# Changing a minibinder against an HPt domain-containing protein

The target is an HPt domain-containing protein from Bacteria candidate phyla.

Target sequence, possibly one domain of the protein: MTPRDGQLDESPVRMSLALGRVDGDKDLLEELVHTFQEDLSERVAALTAAIRRGDDQETFHAAHSLRGPLGILCAEKALALAEELETLGRAGRLGGAAAVGEAFEREMTKVAAFLSSFDWKSL

Starting binder sequence: DRRERARRLYRLFLDYVARVLRYLPPVPNERSAALARKILWVFRFYVSDDDDEHVTLEDLEKAMRIFSRLVDRFLRRR

Computed backbone of the complex, before any changes:
Amino acid sequence: MTPRDGQLDESPVRMSLALGRVDGDKDLLEELVHTFQEDLSERVAALTAAIRRGDDQETFHAAHSLRGPLGILCAEKALALAEELETLGRAGRLGGAAAVGEAFEREMTKVAAFLSSFDWKSL
Amino acid sequence: DRRERARRLYRLFLDYVARVLRYLPPVPNERSAALARKILWVFRFYVSDDDDEHVTLEDLEKAMRIFSRLVDRFLRRR
Repeated sequence: MTPRDGQLDESPVRMSLALGRVDGDKDLLEELVHTFQEDLSERVAALTAAIRRGDDQETFHAAHSLRGPLGILCAEKALALAEELETLGRAGRLGGAAAVGEAFEREMTKVAAFLSSFDWKSL
Repeated sequence: DRRERARRLYRLFLDYVARVLRYLPPVPNERSAALARKILWVFRFYVSDDDDEHVTLEDLEKAMRIFSRLVDRFLRRR
């Protein structure tokens, strides 16, 4: 069985849709992506560490702050996971957040790899 | 850094954005509308549009840097 037929919808970032959100301004989009890449791993690590130590407030804050970048980049799976973590942090219900945090970390690894290998000339 | 400093800088940034938008022509044209839309997306990228208490200084500094470039490009083109 080949994985090719399902892979178009499984991209961690929908860059052509993101380009539409900035009115086709490739230079702006590239700059936004680069500023996100500068601290992406630190932000993911901070969120997962907050979940591990049961810090509701920091889990909420760290997850909430990722909504903007993930939304503009049309990183829909990562965004949904961040929103779930935001909800759990706001409600103080981190007892079930470990599995969601692990899924988020895996998805963000895919996002990071996609962004770092993305060919800006293709856009 | 401290949330109190981030909250103050966020309010100054909103003030600056409001001043720039007031500088745009009162009758919208496509160039001014495009700038306004890009400013909005930079704002949404770094700053939650519904909660100023969770803004970081680092995100605001990045947003202000990009915003300044957008304004510079707009002003250079007349």

All structures and binding outcomes here are computed predictions, and none comes from an experiment.

## W41E and R44S

With W41E and R44S in helix 2, the binder ranks worse than the starting design, which is the first template. Binder Trp41 lies against target Arg21, Val22 and Ile72 and hydrogen-bonds to the Arg21 backbone, while binder Arg44 only grazes Gly68 and Ile72. The mutant cannot be placed reliably, so its contacts are unknown. A charged glutamate may be a poor match for this partly nonpolar patch.

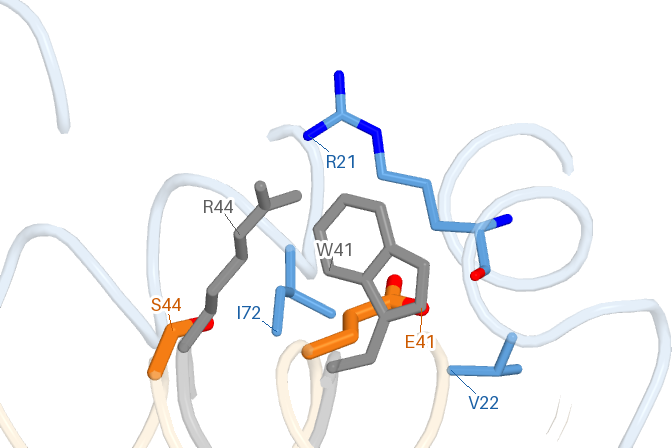
W41E and R44S overlaid on the template's pose, with old side chains gray, new ones orange, and target Arg21, Val22 and Ile72 blue. Each close-up shows one of several predicted models, with close polar atoms joined by dashes; some don't hold up in repeat predictions, and the text doesn't count them.

## F45L and Y46E

Predicted affinity decreases with F45L and Y46E, also in helix 2. In the template, Phe45 sits among the target's hydrophobic Leu32, Phe36, Pro69 and Ile72, and Tyr46 rests on Leu32 and Thr35, hydrogen-bonding to the latter. No dependable pose emerges for the mutant. Removing both aromatic rings probably leaves this surface poorly covered.

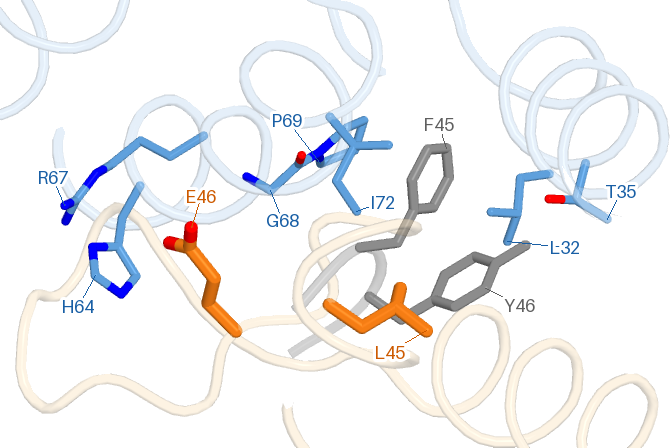
F45L and Y46E on the template's pose, near target Leu32, Thr35, Pro69 and Ile72.

## F45L and R65K

Pairing F45L with R65K is also expected to hurt, and the binding mode is uncertain. Binder Arg65, in helix 3, merely brushes target Thr35 and Glu38, and lysine preserves its charge. Suspicion therefore falls on Leu45, which is hydrophobic but offers less surface than phenylalanine.

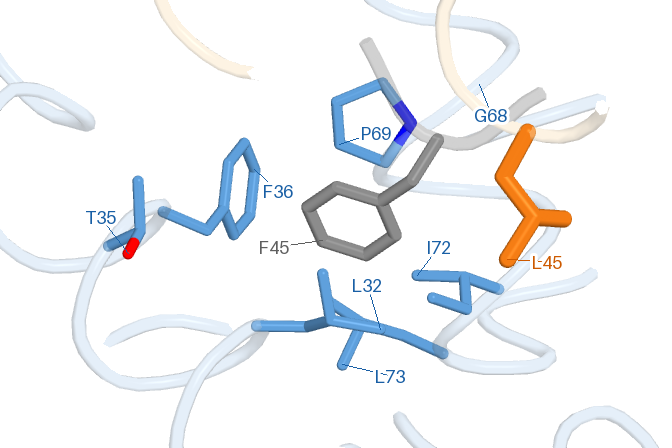
F45L among target Leu32, Phe36, Pro69, Ile72 and Leu73.

## F45L and D50Q

The mutant carrying F45L and D50Q scores below the template, again without a reliable pose. The binder's loop residue Asp50 makes only glancing contact with target His64 and Arg67. F45L has now fared worse with different partners, which suggests that the ring matters, although the change is never tested alone.

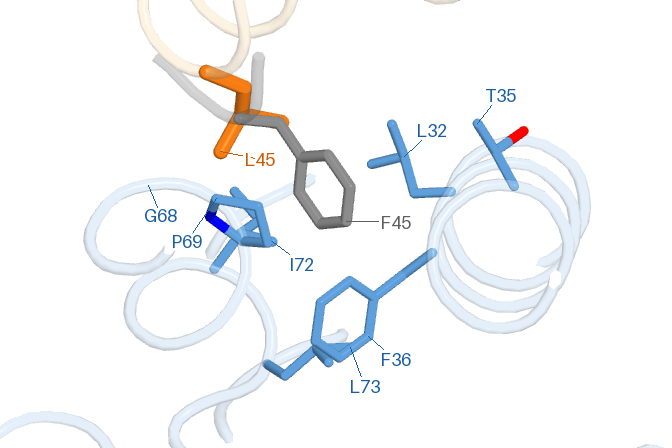
F45L with target Leu32, Thr35, Phe36, Pro69 and Ile72.

## W41N and H54L

The modelled interface improves with W41N and H54L, and this mutant becomes the template. Binder Asn41 keeps tryptophan's contact with target Val22, gives up those with Arg21 and Ile72, and adds a hydrogen bond to Asp23. A small neutral amide may suit this spot, where nonpolar and acidic residues meet. In the binder's loop, Leu54 lies against target Phe60 and His64 as histidine did, but no longer against His61.

Helix 3 adjusts too: binder Arg65 gains a salt bridge to target Glu38 and Ile66 reaches Thr35, while Leu70 leaves Leu28. Neither change can be credited on its own.

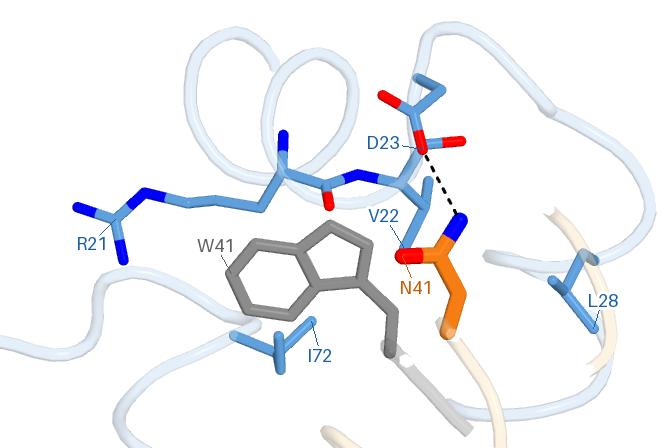
W41N beside target Arg21, Val22, Asp23, Leu28 and Ile72.

## Y46M, D59E and R65W

Together, Y46M, D59E and R65W rank far worse than the new template. There, binder Tyr46 touches target Leu32 and hydrogen-bonds to Thr35, while Asp59 and Arg65 form salt bridges with target Arg43 and Glu38, respectively. The mutant has no trustworthy pose, but chemistry suggests some costs: methionine lacks the hydroxyl, tryptophan lacks the charge, and glutamate holds its charge farther out than aspartate.

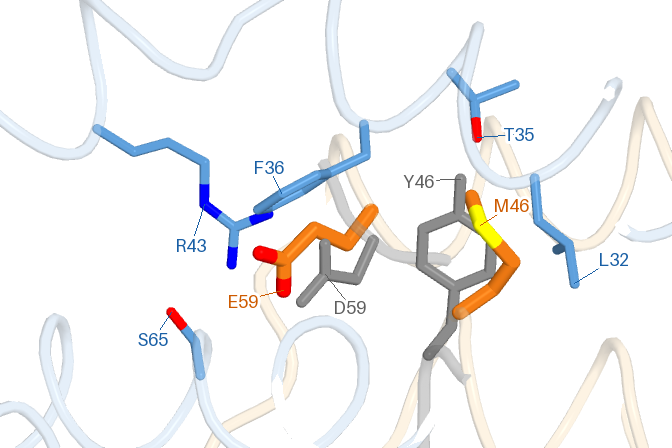
Y46M and D59E on the template's pose, with target Leu32, Thr35, Phe36 and Arg43.

## N41Q and K62R

N41Q with K62R sharply decreases predicted affinity. In the template, Asn41 meets target Val22 and Asp23. Binder Lys62, in helix 3, lies against target Thr35, hydrogen-bonds to its backbone and pairs with Asp39, close to the like-charged Arg43. Both changes preserve chemical character while lengthening the side chain, so reach may matter, though the mutant's placement is too uncertain to confirm this.

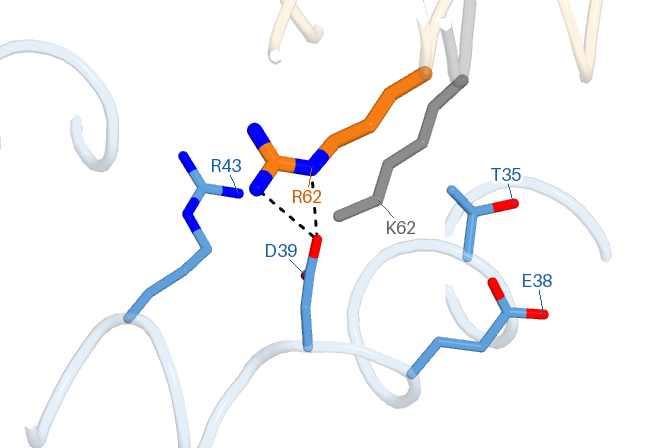
K62R near target Thr35, Glu38, Asp39 and Arg43.

## R22G and N41H

The combination of R22G and N41H scores far below the template and yields no clear binding mode. Binder Arg22, in helix 1, has no lasting contact with the target. Histidine at 41 may fail to reproduce asparagine's fit against target Val22 and Asp23, although a contribution from the glycine cannot be excluded.

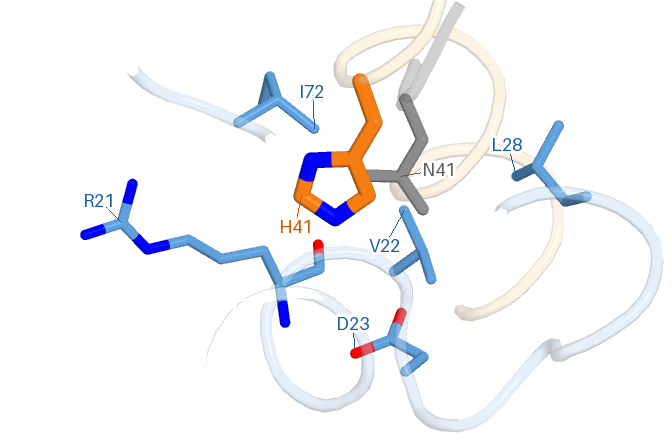
N41H alongside target Arg21, Val22, Asp23 and Ile72.

## K38D and F45D

With K38D and F45D, the modelled interface deteriorates severely. Binder Lys38, in helix 2, normally forms a salt bridge with target Asp25 and leans on Leu28, and Phe45 now contacts target Leu73 as well as its earlier partners. The mutant cannot be positioned with confidence. One aspartate would plausibly repel Asp25, and the other would pay a high price for shedding water in a hydrophobic patch.

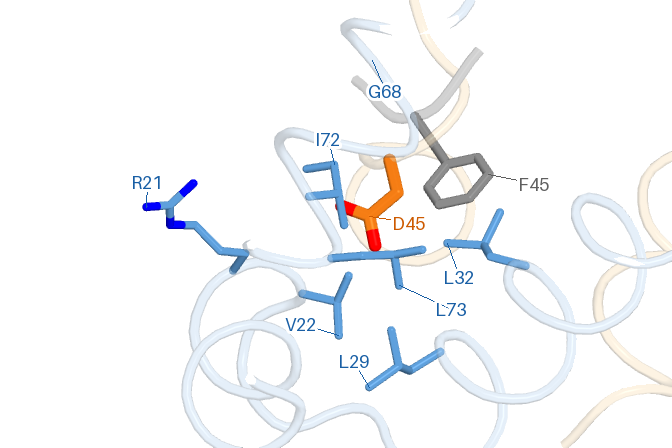
F45D on the template's pose, among target Val22, Leu32, Ile72 and Leu73.

## R11Y and T56R

Predicted affinity increases with R11Y and T56R, and both enter the template. Binder position 11, in helix 1, makes no steady target contact before or after. In the loop, Thr56 has none either, but the longer Arg56 reaches target Ser65. It also approaches the positively charged target Arg43, so the added packing is at best a partial explanation.

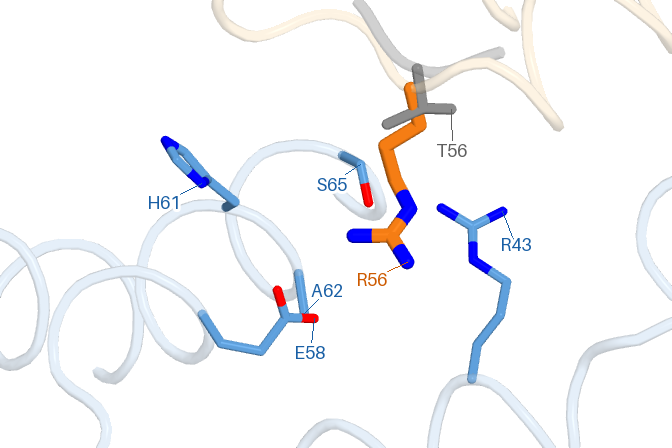
T56R near target Arg43, Glu58, His61 and Ser65.

## Y10F and K62A

Y10F and K62A are expected to hurt greatly. Binder position 10 stays out of the interface. Ala62 only skims target Thr35, losing lysine's backbone hydrogen bond there and its salt bridge to Asp39. Binder Tyr46 also loses its hydrogen bonds to target Thr35 and the Phe36 backbone, and Arg65 parts from Glu38. New contacts from binder Arg37, Lys38 and Asn41 do not compensate, suggesting that Lys62 supports a wider polar network.

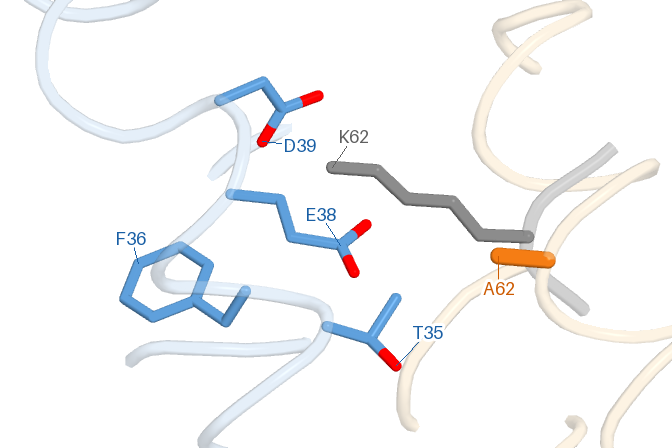
K62A with target Thr35, Phe36, Glu38 and Asp39.

## N41E and K62P

A mutant with N41E and K62P ranks far worse and adopts a different pose. Binder Glu41 exchanges target Val22 and Asp23 for packing and a salt bridge with Arg21. Pro62 abandons target Thr35 and Asp39 and scarcely reaches Leu32; proline may also distort helix 3. A new salt bridge need not mean a better design.

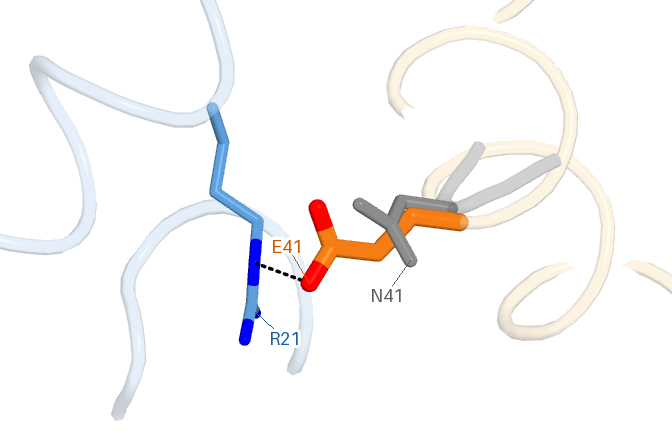
N41E and target Arg21, with the template binder laid onto the mutant's pose.

## R3M and D49G

Introducing R3M and D49G decreases predicted affinity. Binder position 3 has no persistent target contact in either form, and Gly49 loses only aspartate's faint touch on target His64. The contacts do not explain this result.

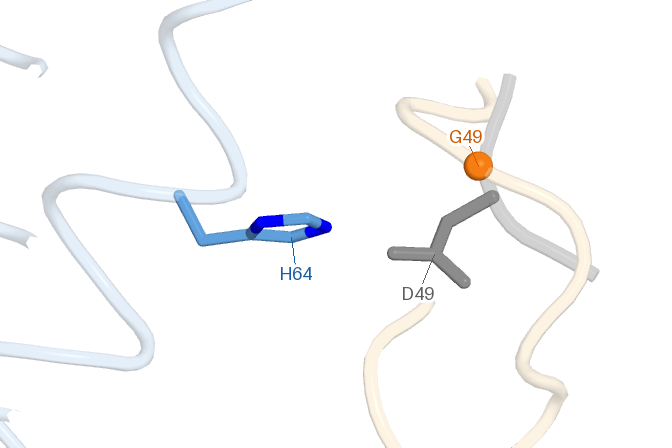
D49G near target His64.

## R44D and D59Y

The modelled interface deteriorates markedly under R44D and D59Y. In this template, binder Arg44 hydrogen-bonds to the target's Arg21 backbone and rests on Ile72, whereas Asp44 just grazes Gly68. Binder Tyr59 lies against target Arg43 and hydrogen-bonds to it, but cannot keep aspartate's salt bridge.

Elsewhere, binder Asn41 shifts from target Val22 and Asp23 to the Arg21 backbone, and Tyr46 loses its bond to Phe36, although binder Arg37 and Lys38 gain contacts. Either change could be responsible.

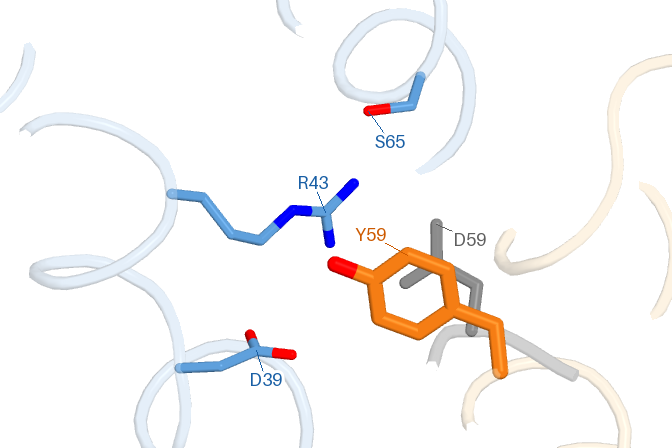
D59Y beside target Asp39, Arg43 and Ser65.

## V20A, R22G and S48G

The mutant with V20A, R22G and S48G scores above the template and replaces it. Binder positions 20 and 22 are in helix 1 and position 48 is in the loop. None holds a steady target contact before or after, so the gain is unexplained. The presence of R22G here does suggest that N41H was the costlier half of their earlier pairing.

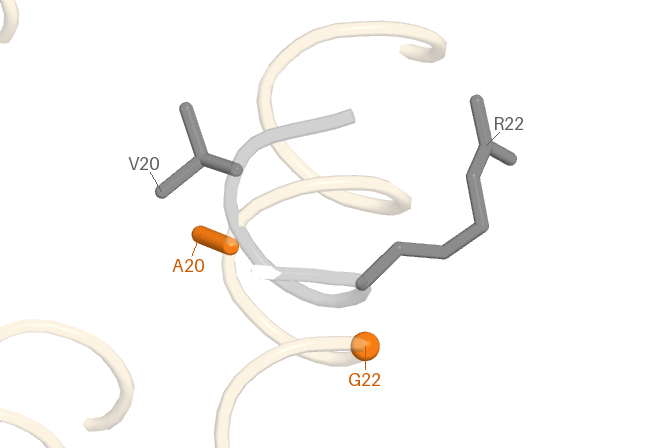
V20A and R22G, with no target residue near enough to draw.

## V42T and F43L

V42T and F43L, both in helix 2, rank worse. Binder position 42 lightly touches target Leu28 and Leu32 either way, position 43 stays out of contact, and Arg44 gains packing against target Ile72. A hydroxyl beside leucines may be unfavorable, but the contacts offer no clear cause.

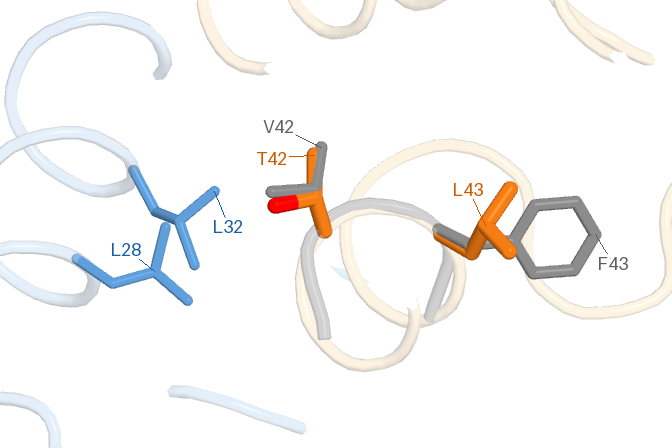
V42T and F43L with target Leu28 and Leu32.

## Y46L, D50G and R77A

Predicted affinity decreases steeply with Y46L, D50G and R77A. Binder Leu46 sits against target Leu32 and Thr35, but cannot make tyrosine's hydrogen bonds to Thr35 and the Phe36 backbone. Gly50 loses aspartate's hydrogen bond to target His64, while position 77 remains uninvolved. Binder Asn41 also trades target Val22 and Asp23 for Arg21 and Ile72, and Val42 settles on Leu32. The lost hydrogen bonds are a plausible cause.

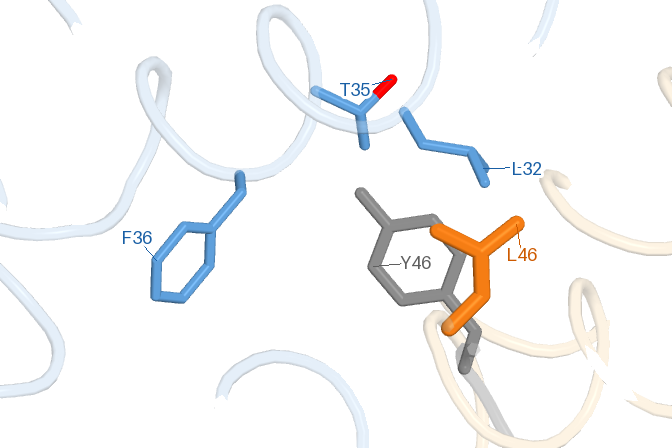
Y46L against target Leu32, Thr35 and Phe36.

## The resulting design and what the target favors

The best design is the template formed by adding V20A, R22G and S48G to W41N, H54L, R11Y and T56R. It ranks far better than the start, and its interface is predicted with confidence.

Final binder sequence: DRRERARRLYYLFLDYVARALGYLPPVPNERSAALARKILNVFRFYVGDDDDELVRLEDLEKAMRIFSRLVDRFLRRR

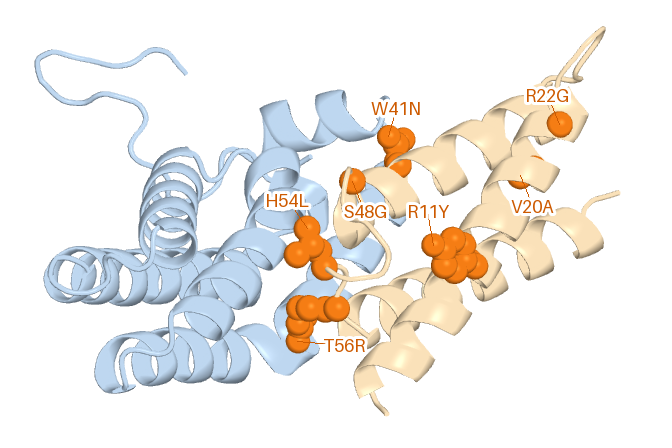
The final complex, with the target pale blue, the binder pale orange and side chains that differ from the start as orange spheres.

Because every mutant combines changes, preferences at single positions are inferences. The predictions favor an aromatic center on binder helix 2: Phe45 against target Leu32, Phe36, Pro69, Ile72 and Leu73, and Tyr46 supplying both packing and hydrogen bonds. They favor a small amide at binder position 41, facing target Val22 and Asp23. In the loop, they accommodate Leu54 on target Phe60, Asp50 bonded to His64, and Arg56, which in the final model pairs with Asp39.

Around this center, the predictions favor complementary charges, with binder Lys38, Lys62, Arg65 and Arg73 facing target Asp25, Asp39, Glu38 and Glu31, respectively, and binder Asp59 facing Arg43. They disfavor designs that remove the rings at binder positions 45 or 46, put acids at 38, 41 or 44, or replace Lys62. Even mild-looking changes, such as glutamine or histidine for Asn41, appear only in mutants predicted to bind much more weakly.